Nanobody design against a bacterial ACT domain-containing protein

The surface covered by the binder on this bacterial ACT domain-containing protein comprises a strand, two helical stretches and nearby loops, including both ends of the chain. All structures and binding effects described here come from computational prediction, not from experiment.

Target sequence: MPKTTQLTLTLESKPGVLAKISQALAGAGVNITAICAAETAGRGKIRMVVSDPARAKEALTAAKLRCGEEPALMVTLEDRPGALARVAEKLAAAKINIKCAYATTGGMGGSTTVVLSVSNVDKAASVLGV

Starting nanobody (VHH): QVQLQESGGGLVQPGGSLRLSCAASGDVSRIFAVGWYRQAPGHQRELVAVKTNGLPAEYTESVKGRFTISRDNARKMVYLQMNSLKPEDTAVYYCNAEIFVARGNILVLKNYWGQGTQVTVSS

Predicted starting complex, target first:
């Protein structure tokens, strides 16, 4: 079952928070594959997928940053109209809530990788036929 | 390896009908969507119809009401029923399947294509 570990941090929204997180991960040799930093109700919420979640958590703890985990799906789509819409419609038909969706490029090939933070990741994978 | 093979093309007069078939082989257990595309000489390949599992079929505007996509999972077949054919429907028709492949912790949505079948609508 292709699930990915998504790290989450809820922090006070102020200058330098992302820099501190990025520096801690860089010092531990951990790459950020995808990141979404958003503010909700006056607090910053950061979601990210990293190359080494265990090492990332150790580095963040050493920097006195507490992080959680949520399972998520990473889906790589060719850049063509409607692919994400059809995925989202199918999850909605199965009553699976998408809490957050963020995208990055899949490298040099022009595809898009989307991280889907969903209410039930096992059901979501089953519904998509994986 | 997934392979798609179209059949059922040919020459037909305006107003006629054809049924295109697409036989799928290989590991097709994780099909997300199937579809038909077409390409006329000098034009880009365009979507004709797509059927995503669990959703209604979608059609390009110029074929709505005339064409119907359907699927037989037991036989691993995809069909396109084409009625009331017009000269502007003349094209090579391609079967398409979108299939999720797991690679580590990533789901990759891959496209597979058939070789095409010619449809010619002419007096």
């Amino acid at each position: 079952m292709p699930k990915t570990t998504q790290l989450t941090l809820t922090l006070e929204s102020k200058p330098g928070v992302l820099a501190k997180i990025s520096q801690a991960l860089a010092g531990a040799g951990v790459n950020i594959t995808a990141i979404c930093a958003a503010e909700t109700a006056g607090r910053g919420k950061i979601r990210m997928v990293v190359s080494d979640p265990a090492r990332a958590k150790e580095a963040l703890t050493a920097a006195k940053l507490r992080c959680g985990e949520e399972p998520a799906l990473m889906v790589t789509l060719e850049d063509r109209p409607g692919a994400l819409a059809r995925v989202a419609e199918k999850l909605a038909a199965a009553k699976i809530n998408i809490k957050c969706a963020y995208a990055t490029t899949g490298g040099m090939g022009g595809s898009t990788t989307v991280v889907l933070s969903v209410s039930n990741v096992d059901k979501a994978a089953s519904v998509l036929g994986v | 390896q997934v392979q798609l093979q179209e059949s059922g093309g040919g020459l037909v007069q305006p107003g006629g009908s054809l049924r295109l078939s697409c036989a799928a082989s290989g590991d097709v257990s994780r099909i997300f969507a199937v579809g038909w595309y077409r390409q006329a000489p000098g034009h880009q390949r365009e979507l004709v119809a797509v059927k995503t599992n669990g959703l209604p079929a979608e059609y390009t505007e110029s074929v709505k009401g005339r064409f119907t996509i359907s699927r037989d999972n037991a036989r691993k077949m995809v069909y396109l029923q084409m009625n009331s054919l017009k000269p502007e429907d003349t094209a090579v028709y391609y079967c398409n399947a979108e299939i999720f492949v797991a690679r580590g912790n990533i789901l990759v949505l891959k496209n597979y294509w058939g070789q095409g079948t010619q449809v010619t609508v002419s007096s």

Residues are numbered sequentially along each chain, not by an antibody scheme. Every substitution is in the binder and is made on the current lead, the best design so far. At first that is the starting nanobody, which the model cannot place on the target with confidence.

Design 1. With G104A/N105D in CDR3, the binder is predicted to perform like the starting nanobody. Adding a methyl group and a negative charge leaves its placement just as uncertain, so there are no contacts to interpret. The pair is not kept.

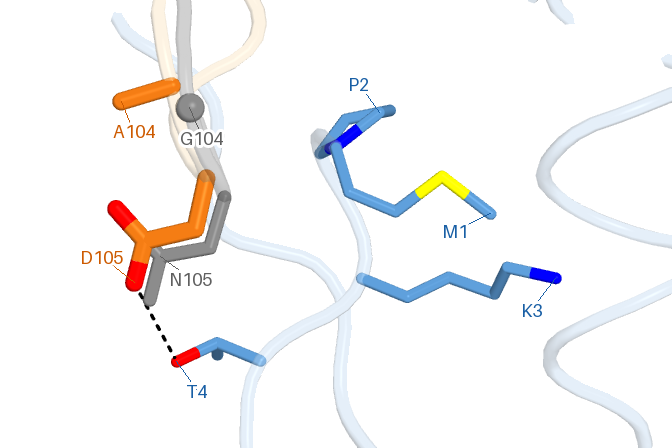
G104A/N105D near target Met1, Pro2, Lys3 and Thr4, with old side chains in gray, new ones in orange and target residues in blue. Dashes in these pictures mark polar contacts in a single prediction; the description keeps to bonds found in a majority of the models.

Design 2. N105D/L109E, also in CDR3, makes the predicted hold far tighter and becomes the current lead. A credible pose appears, with Asp105 against target Lys3 and hydrogen-bonded through backbone to target Thr4. Glu109 pairs backbone to backbone with target Thr76, rests on Leu77, hydrogen-bonds to the backbone of Glu78 and forms a salt bridge with Arg80, though it also lies near Glu78's negative charge. These polar links may fix the loop along the strand. Design 1 also carried N105D, which hints that Glu109 matters more, but neither substitution is tested alone.

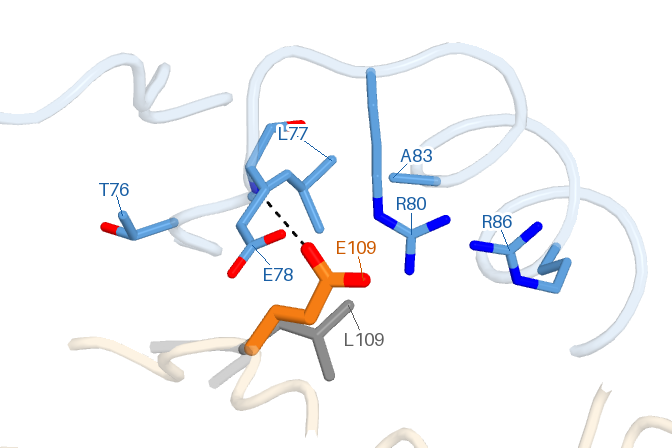
L109E with target Thr76, Leu77, Glu78, Arg80, Ala83 and Arg86.

Design 3. The computed outcome for I106V in CDR3 is a wash. Valine lies against target Met74 as isoleucine does, and binder Leu107 picks up target Ala125. Isoleucine's extra carbon seems dispensable, but the lead retains it.

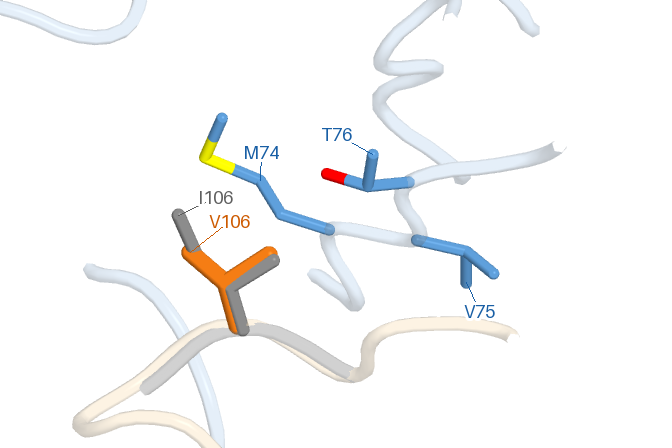
I106V with target Met74, Val75 and Thr76.

Design 4. The binder bearing V50Q in CDR2 is predicted to engage the target far less tightly than the current lead. Both side chains only graze target Arg86, but binder Leu55 loses its contact with target Lys90. The longer, polar glutamine may disturb how CDR2 sits. Val50 stays.

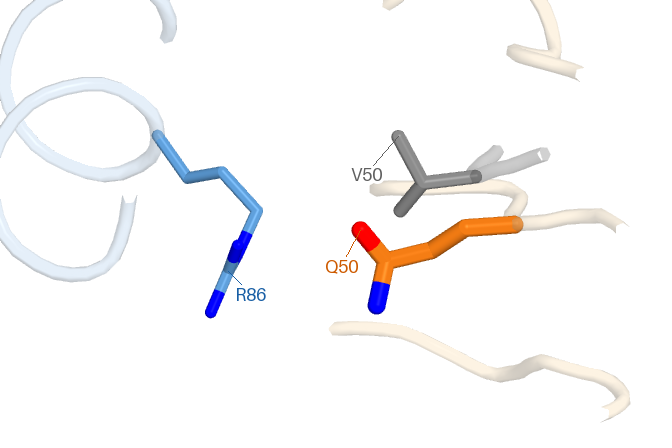
V50Q with target Arg86.

Design 5. The L107I variant, in CDR3, is expected to bind more tightly and takes over as the lead. Both isomers nestle among target Pro2, Leu73, Val75 and Val130 and make backbone hydrogen bonds with Met74 and Thr76. Isoleucine gives up target Leu128, and binder Val108 comes off target Thr76, so added contact is not the explanation. A β-branched side chain may better suit the extended backbone that strand pairing requires.

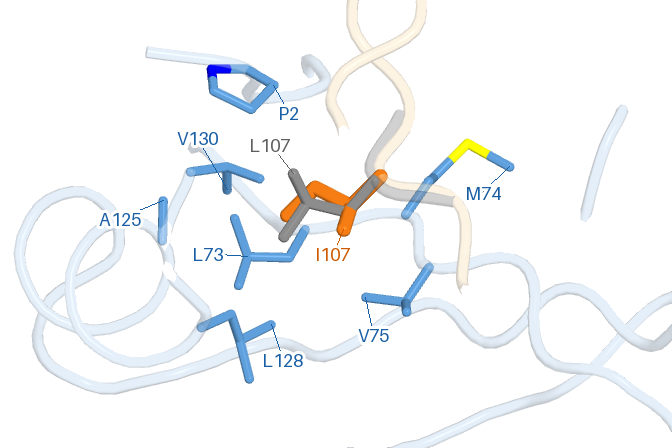
L107I with target Pro2, Leu73, Met74, Val75, Ala125, Leu128 and Val130.

Design 6. With T52I in CDR2, the binder outperforms the current lead in prediction, and the substitution is carried forward. Threonine only brushes target Arg86 and Lys90, whereas isoleucine packs against both and against Glu89. These helix residues have hydrocarbon stems beneath their charged tips, which probably suit the larger, nonpolar side chain.

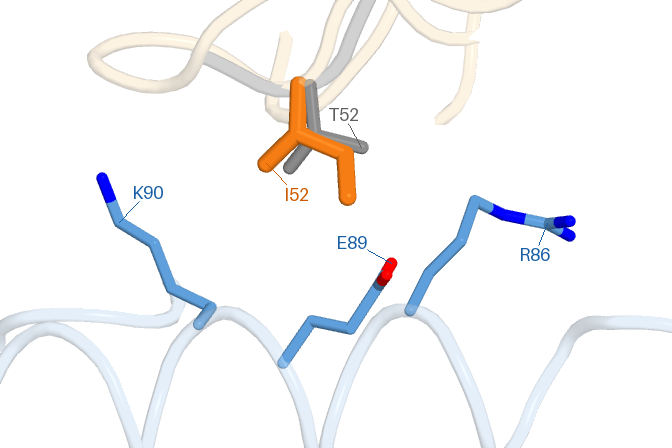
T52I with target Arg86, Glu89 and Lys90.

Design 7. G54K/I106W, spanning CDR2 and CDR3, loosens the modelled hold and is dropped. Lys54, like glycine, scarcely meets target Lys90, while Trp106 keeps target Met74 and adds Thr113. A positive charge near Lys90 or the bulky indole could be responsible, and this design cannot separate them.

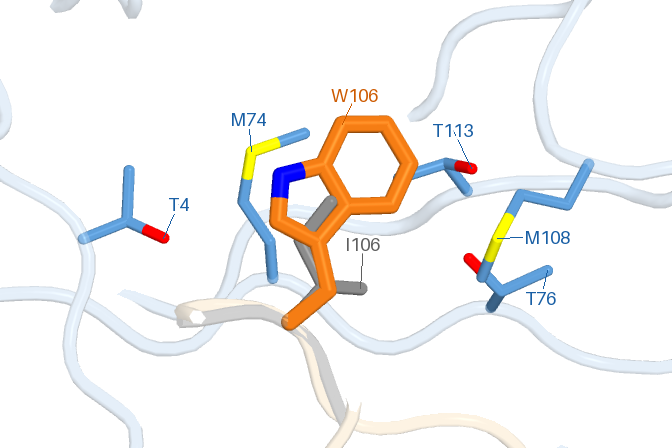
I106W with target Thr4, Met74, Thr76, Met108 and Thr113.

Design 8. The predicted outcome for L55F in CDR2 is a large loss. Phenylalanine keeps leucine's contacts with target Glu89 and Ala93 and adds Lys90, while binder Ile107 reaches target Leu128. These contacts do not account for the result, though a rigid ring may fit the helix surface poorly. Leu55 stays.

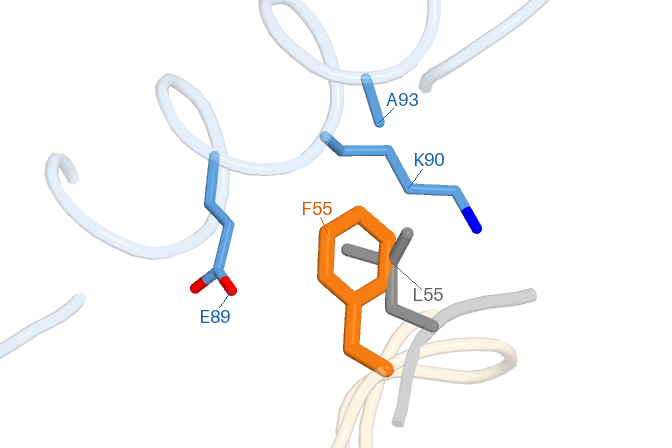
L55F with target Glu89, Lys90 and Ala93.

Design 9. The binder bearing D105F in CDR3 engages the target less tightly in the model, so Asp105 remains. The backbone hydrogen bond to target Thr4 persists, and the ring finds no new partner. It may simply leave a hydrophobic group exposed.

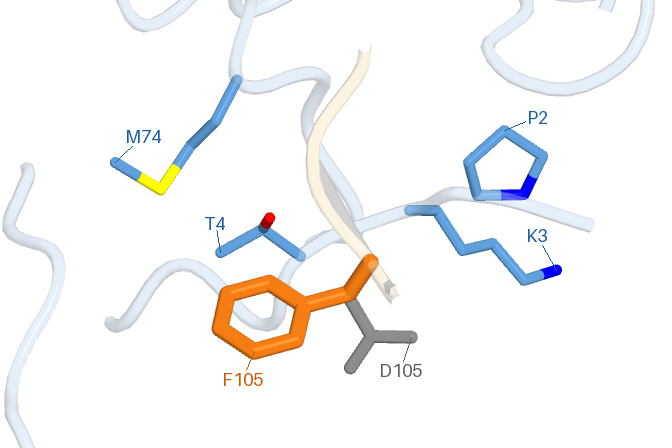
D105F with target Pro2, Lys3, Thr4 and Met74.

Design 10. The F32L/L55I variant, in CDR1 and CDR2, is predicted to bind far less tightly and is set aside. Phe32 spans target Arg86, Lys90 and Leu128, but leucine reaches only Lys90. Ile55 keeps target Glu89 and Ala93, and binder Glu109 comes close to the like charge of target Glu78. Losing the ring's reach between the helices is a plausible cause, although neither substitution is isolated.

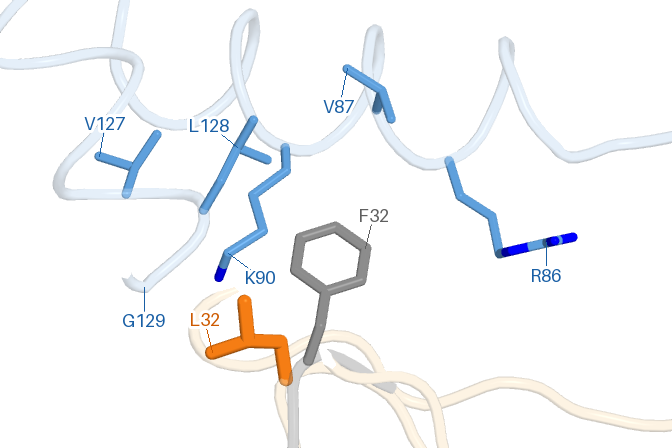
F32L with target Arg86, Val87, Lys90, Val127, Leu128 and Gly129.

Design 11. With F32Y/D105I, in CDR1 and CDR3, the binder is expected to underperform the current lead, which stands. Tyr32 keeps target Lys90 and Leu128 but trades packing on Arg86 for a hydrogen bond to its backbone. Ile105 loses the bond to target Thr4 and only skims Pro2, Lys3, Thr4 and Met74. Binder Glu98 gains a salt bridge with target Arg80, while binder Glu109 loses the one it has by now with Arg86. Either substitution could carry the cost.

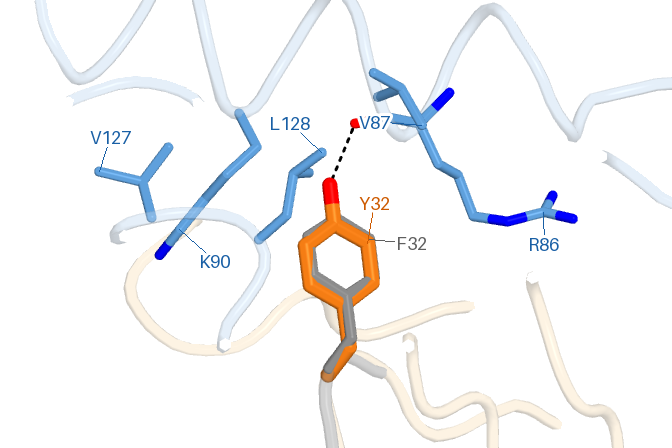
F32Y with target Arg86, Val87, Lys90, Val127 and Leu128.

Design 12. R30T in CDR1 leaves the predicted hold essentially unchanged. Arginine hydrogen-bonds to the backbone of target Gly129, whereas the shorter threonine makes no lasting contact. That bond near the chain end appears to contribute little. The lead keeps Arg30.

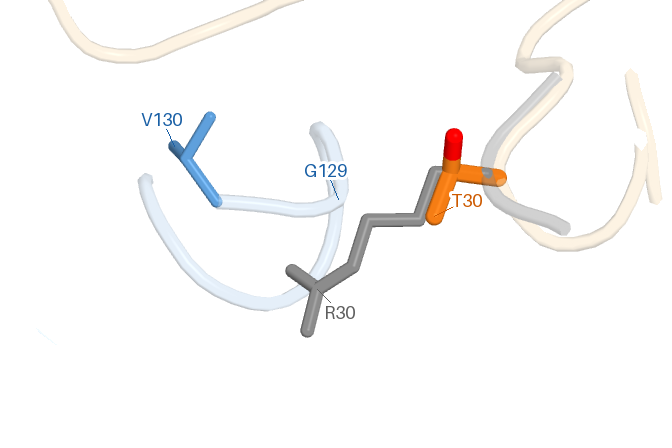
R30T with target Gly129 and Val130.

Design 13. The computed outcome for F100T in CDR3 is a large loss. Phenylalanine sits among target Val75, Leu77, Val87 and Leu128, and with threonine the binder can no longer be placed reliably. The ring, which is retained, probably anchors the complex in a hydrophobic pocket that a small polar residue cannot fill.

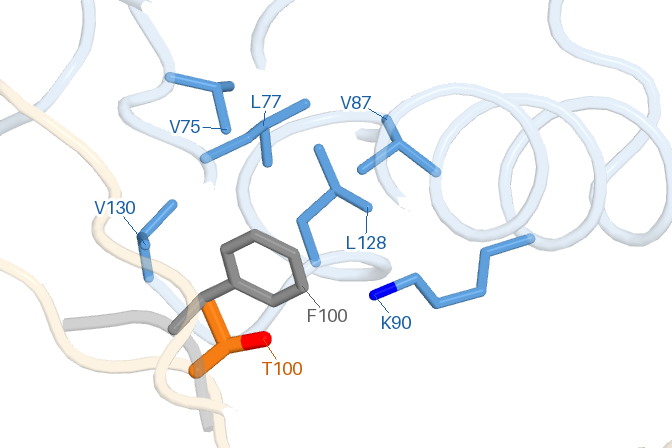
F100T with target Val75, Leu77, Val87, Lys90, Leu128 and Val130.

Design 14. The binder bearing G54E in CDR2 is predicted to engage the target less tightly. Glycine's faint contact with target Lys90 disappears, no salt bridge replaces it, and binder Ile52 loses target Glu89. Since design 7 also fares worse with the opposite charge here, the loop may need glycine's small size or flexibility. Gly54 stays.

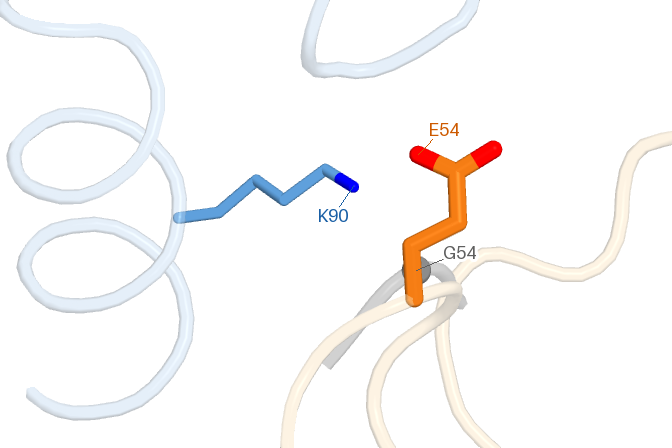
G54E with target Lys90.

Design 15. The I107L variant, restoring the original CDR3 residue, is expected to bind less tightly than the current lead. Leucine regains target Leu128 and keeps the other packing and backbone bonds. As in design 5, the isomer that touches less does better, suggesting that shape matters more than reach. Ile107 stays.

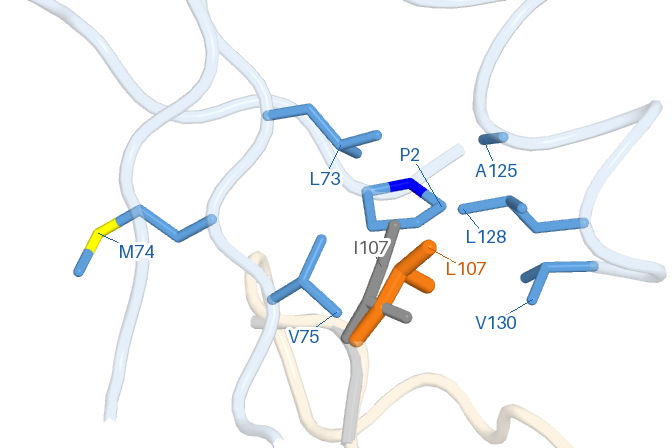
I107L with target Pro2, Leu73, Met74, Val75, Ala125, Leu128 and Val130.

Design 16. With N53D/D105K, in CDR2 and CDR3, the binder is predicted to perform like the current lead, and the pair is not adopted. Asp53 keeps asparagine's backbone hydrogen bond to target Lys90 and adds a salt bridge with it. Lys105 keeps the bond to target Thr4 despite the reversed charge. Both substitutions may be neutral, or their effects may cancel.

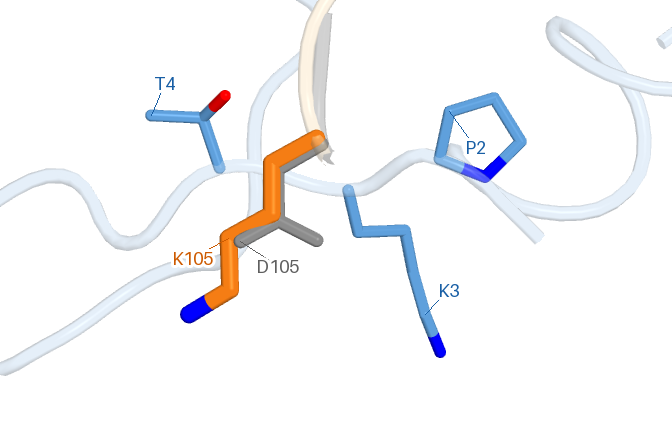
D105K with target Pro2, Lys3 and Thr4.

The best design overall is design 6, carrying T52I/N105D/L107I/L109E. It has a confidently modelled interface and far better predicted binding than the start.

Final sequence: QVQLQESGGGLVQPGGSLRLSCAASGDVSRIFAVGWYRQAPGHQRELVAVKINGLPAEYTESVKGRFTISRDNARKMVYLQMNSLKPEDTAVYYCNAEIFVARGDIIVEKNYWGQGTQVTVSS

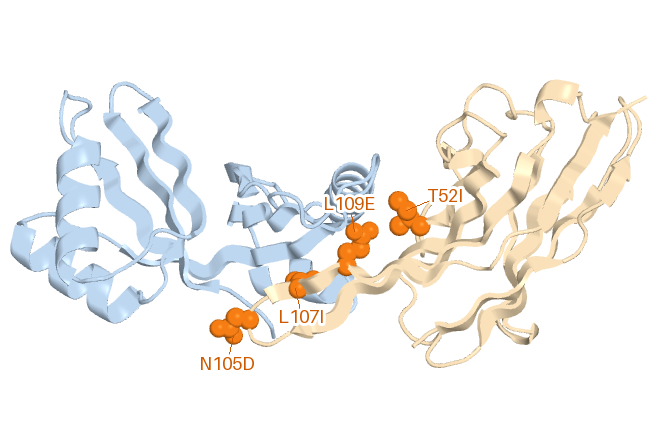
The final complex, with the target in pale blue, the binder in pale orange and side chains that differ from the start as orange spheres.

The predictions favor a CDR3 that pairs with the target strand at Met74 and Thr76, with isoleucine rather than leucine at binder position 107 and Phe100 filling the adjacent hydrophobic pocket. Binder Glu109 extends the pairing and, in the final model, joins binder Glu98 in salt bridges to target Arg86. Binder Tyr37 and Asn111 hydrogen-bond to target Arg80, though neither is varied.

Along the target helix from Arg86 to Ala93, the predictions favor nonpolar packing from binder Phe32, Ile52 and Leu55, with Val50 and Gly54 left intact. There is some latitude at binder position 30, for valine at 106 and, apparently, for either charge at 105. They disfavor a small polar residue at 100, glutamine at 50, a charged side chain at 54, phenylalanine at 55 and, less certainly, a hydrophobic residue at 105. Extra contacts alone are a poor guide to predicted binding on this surface.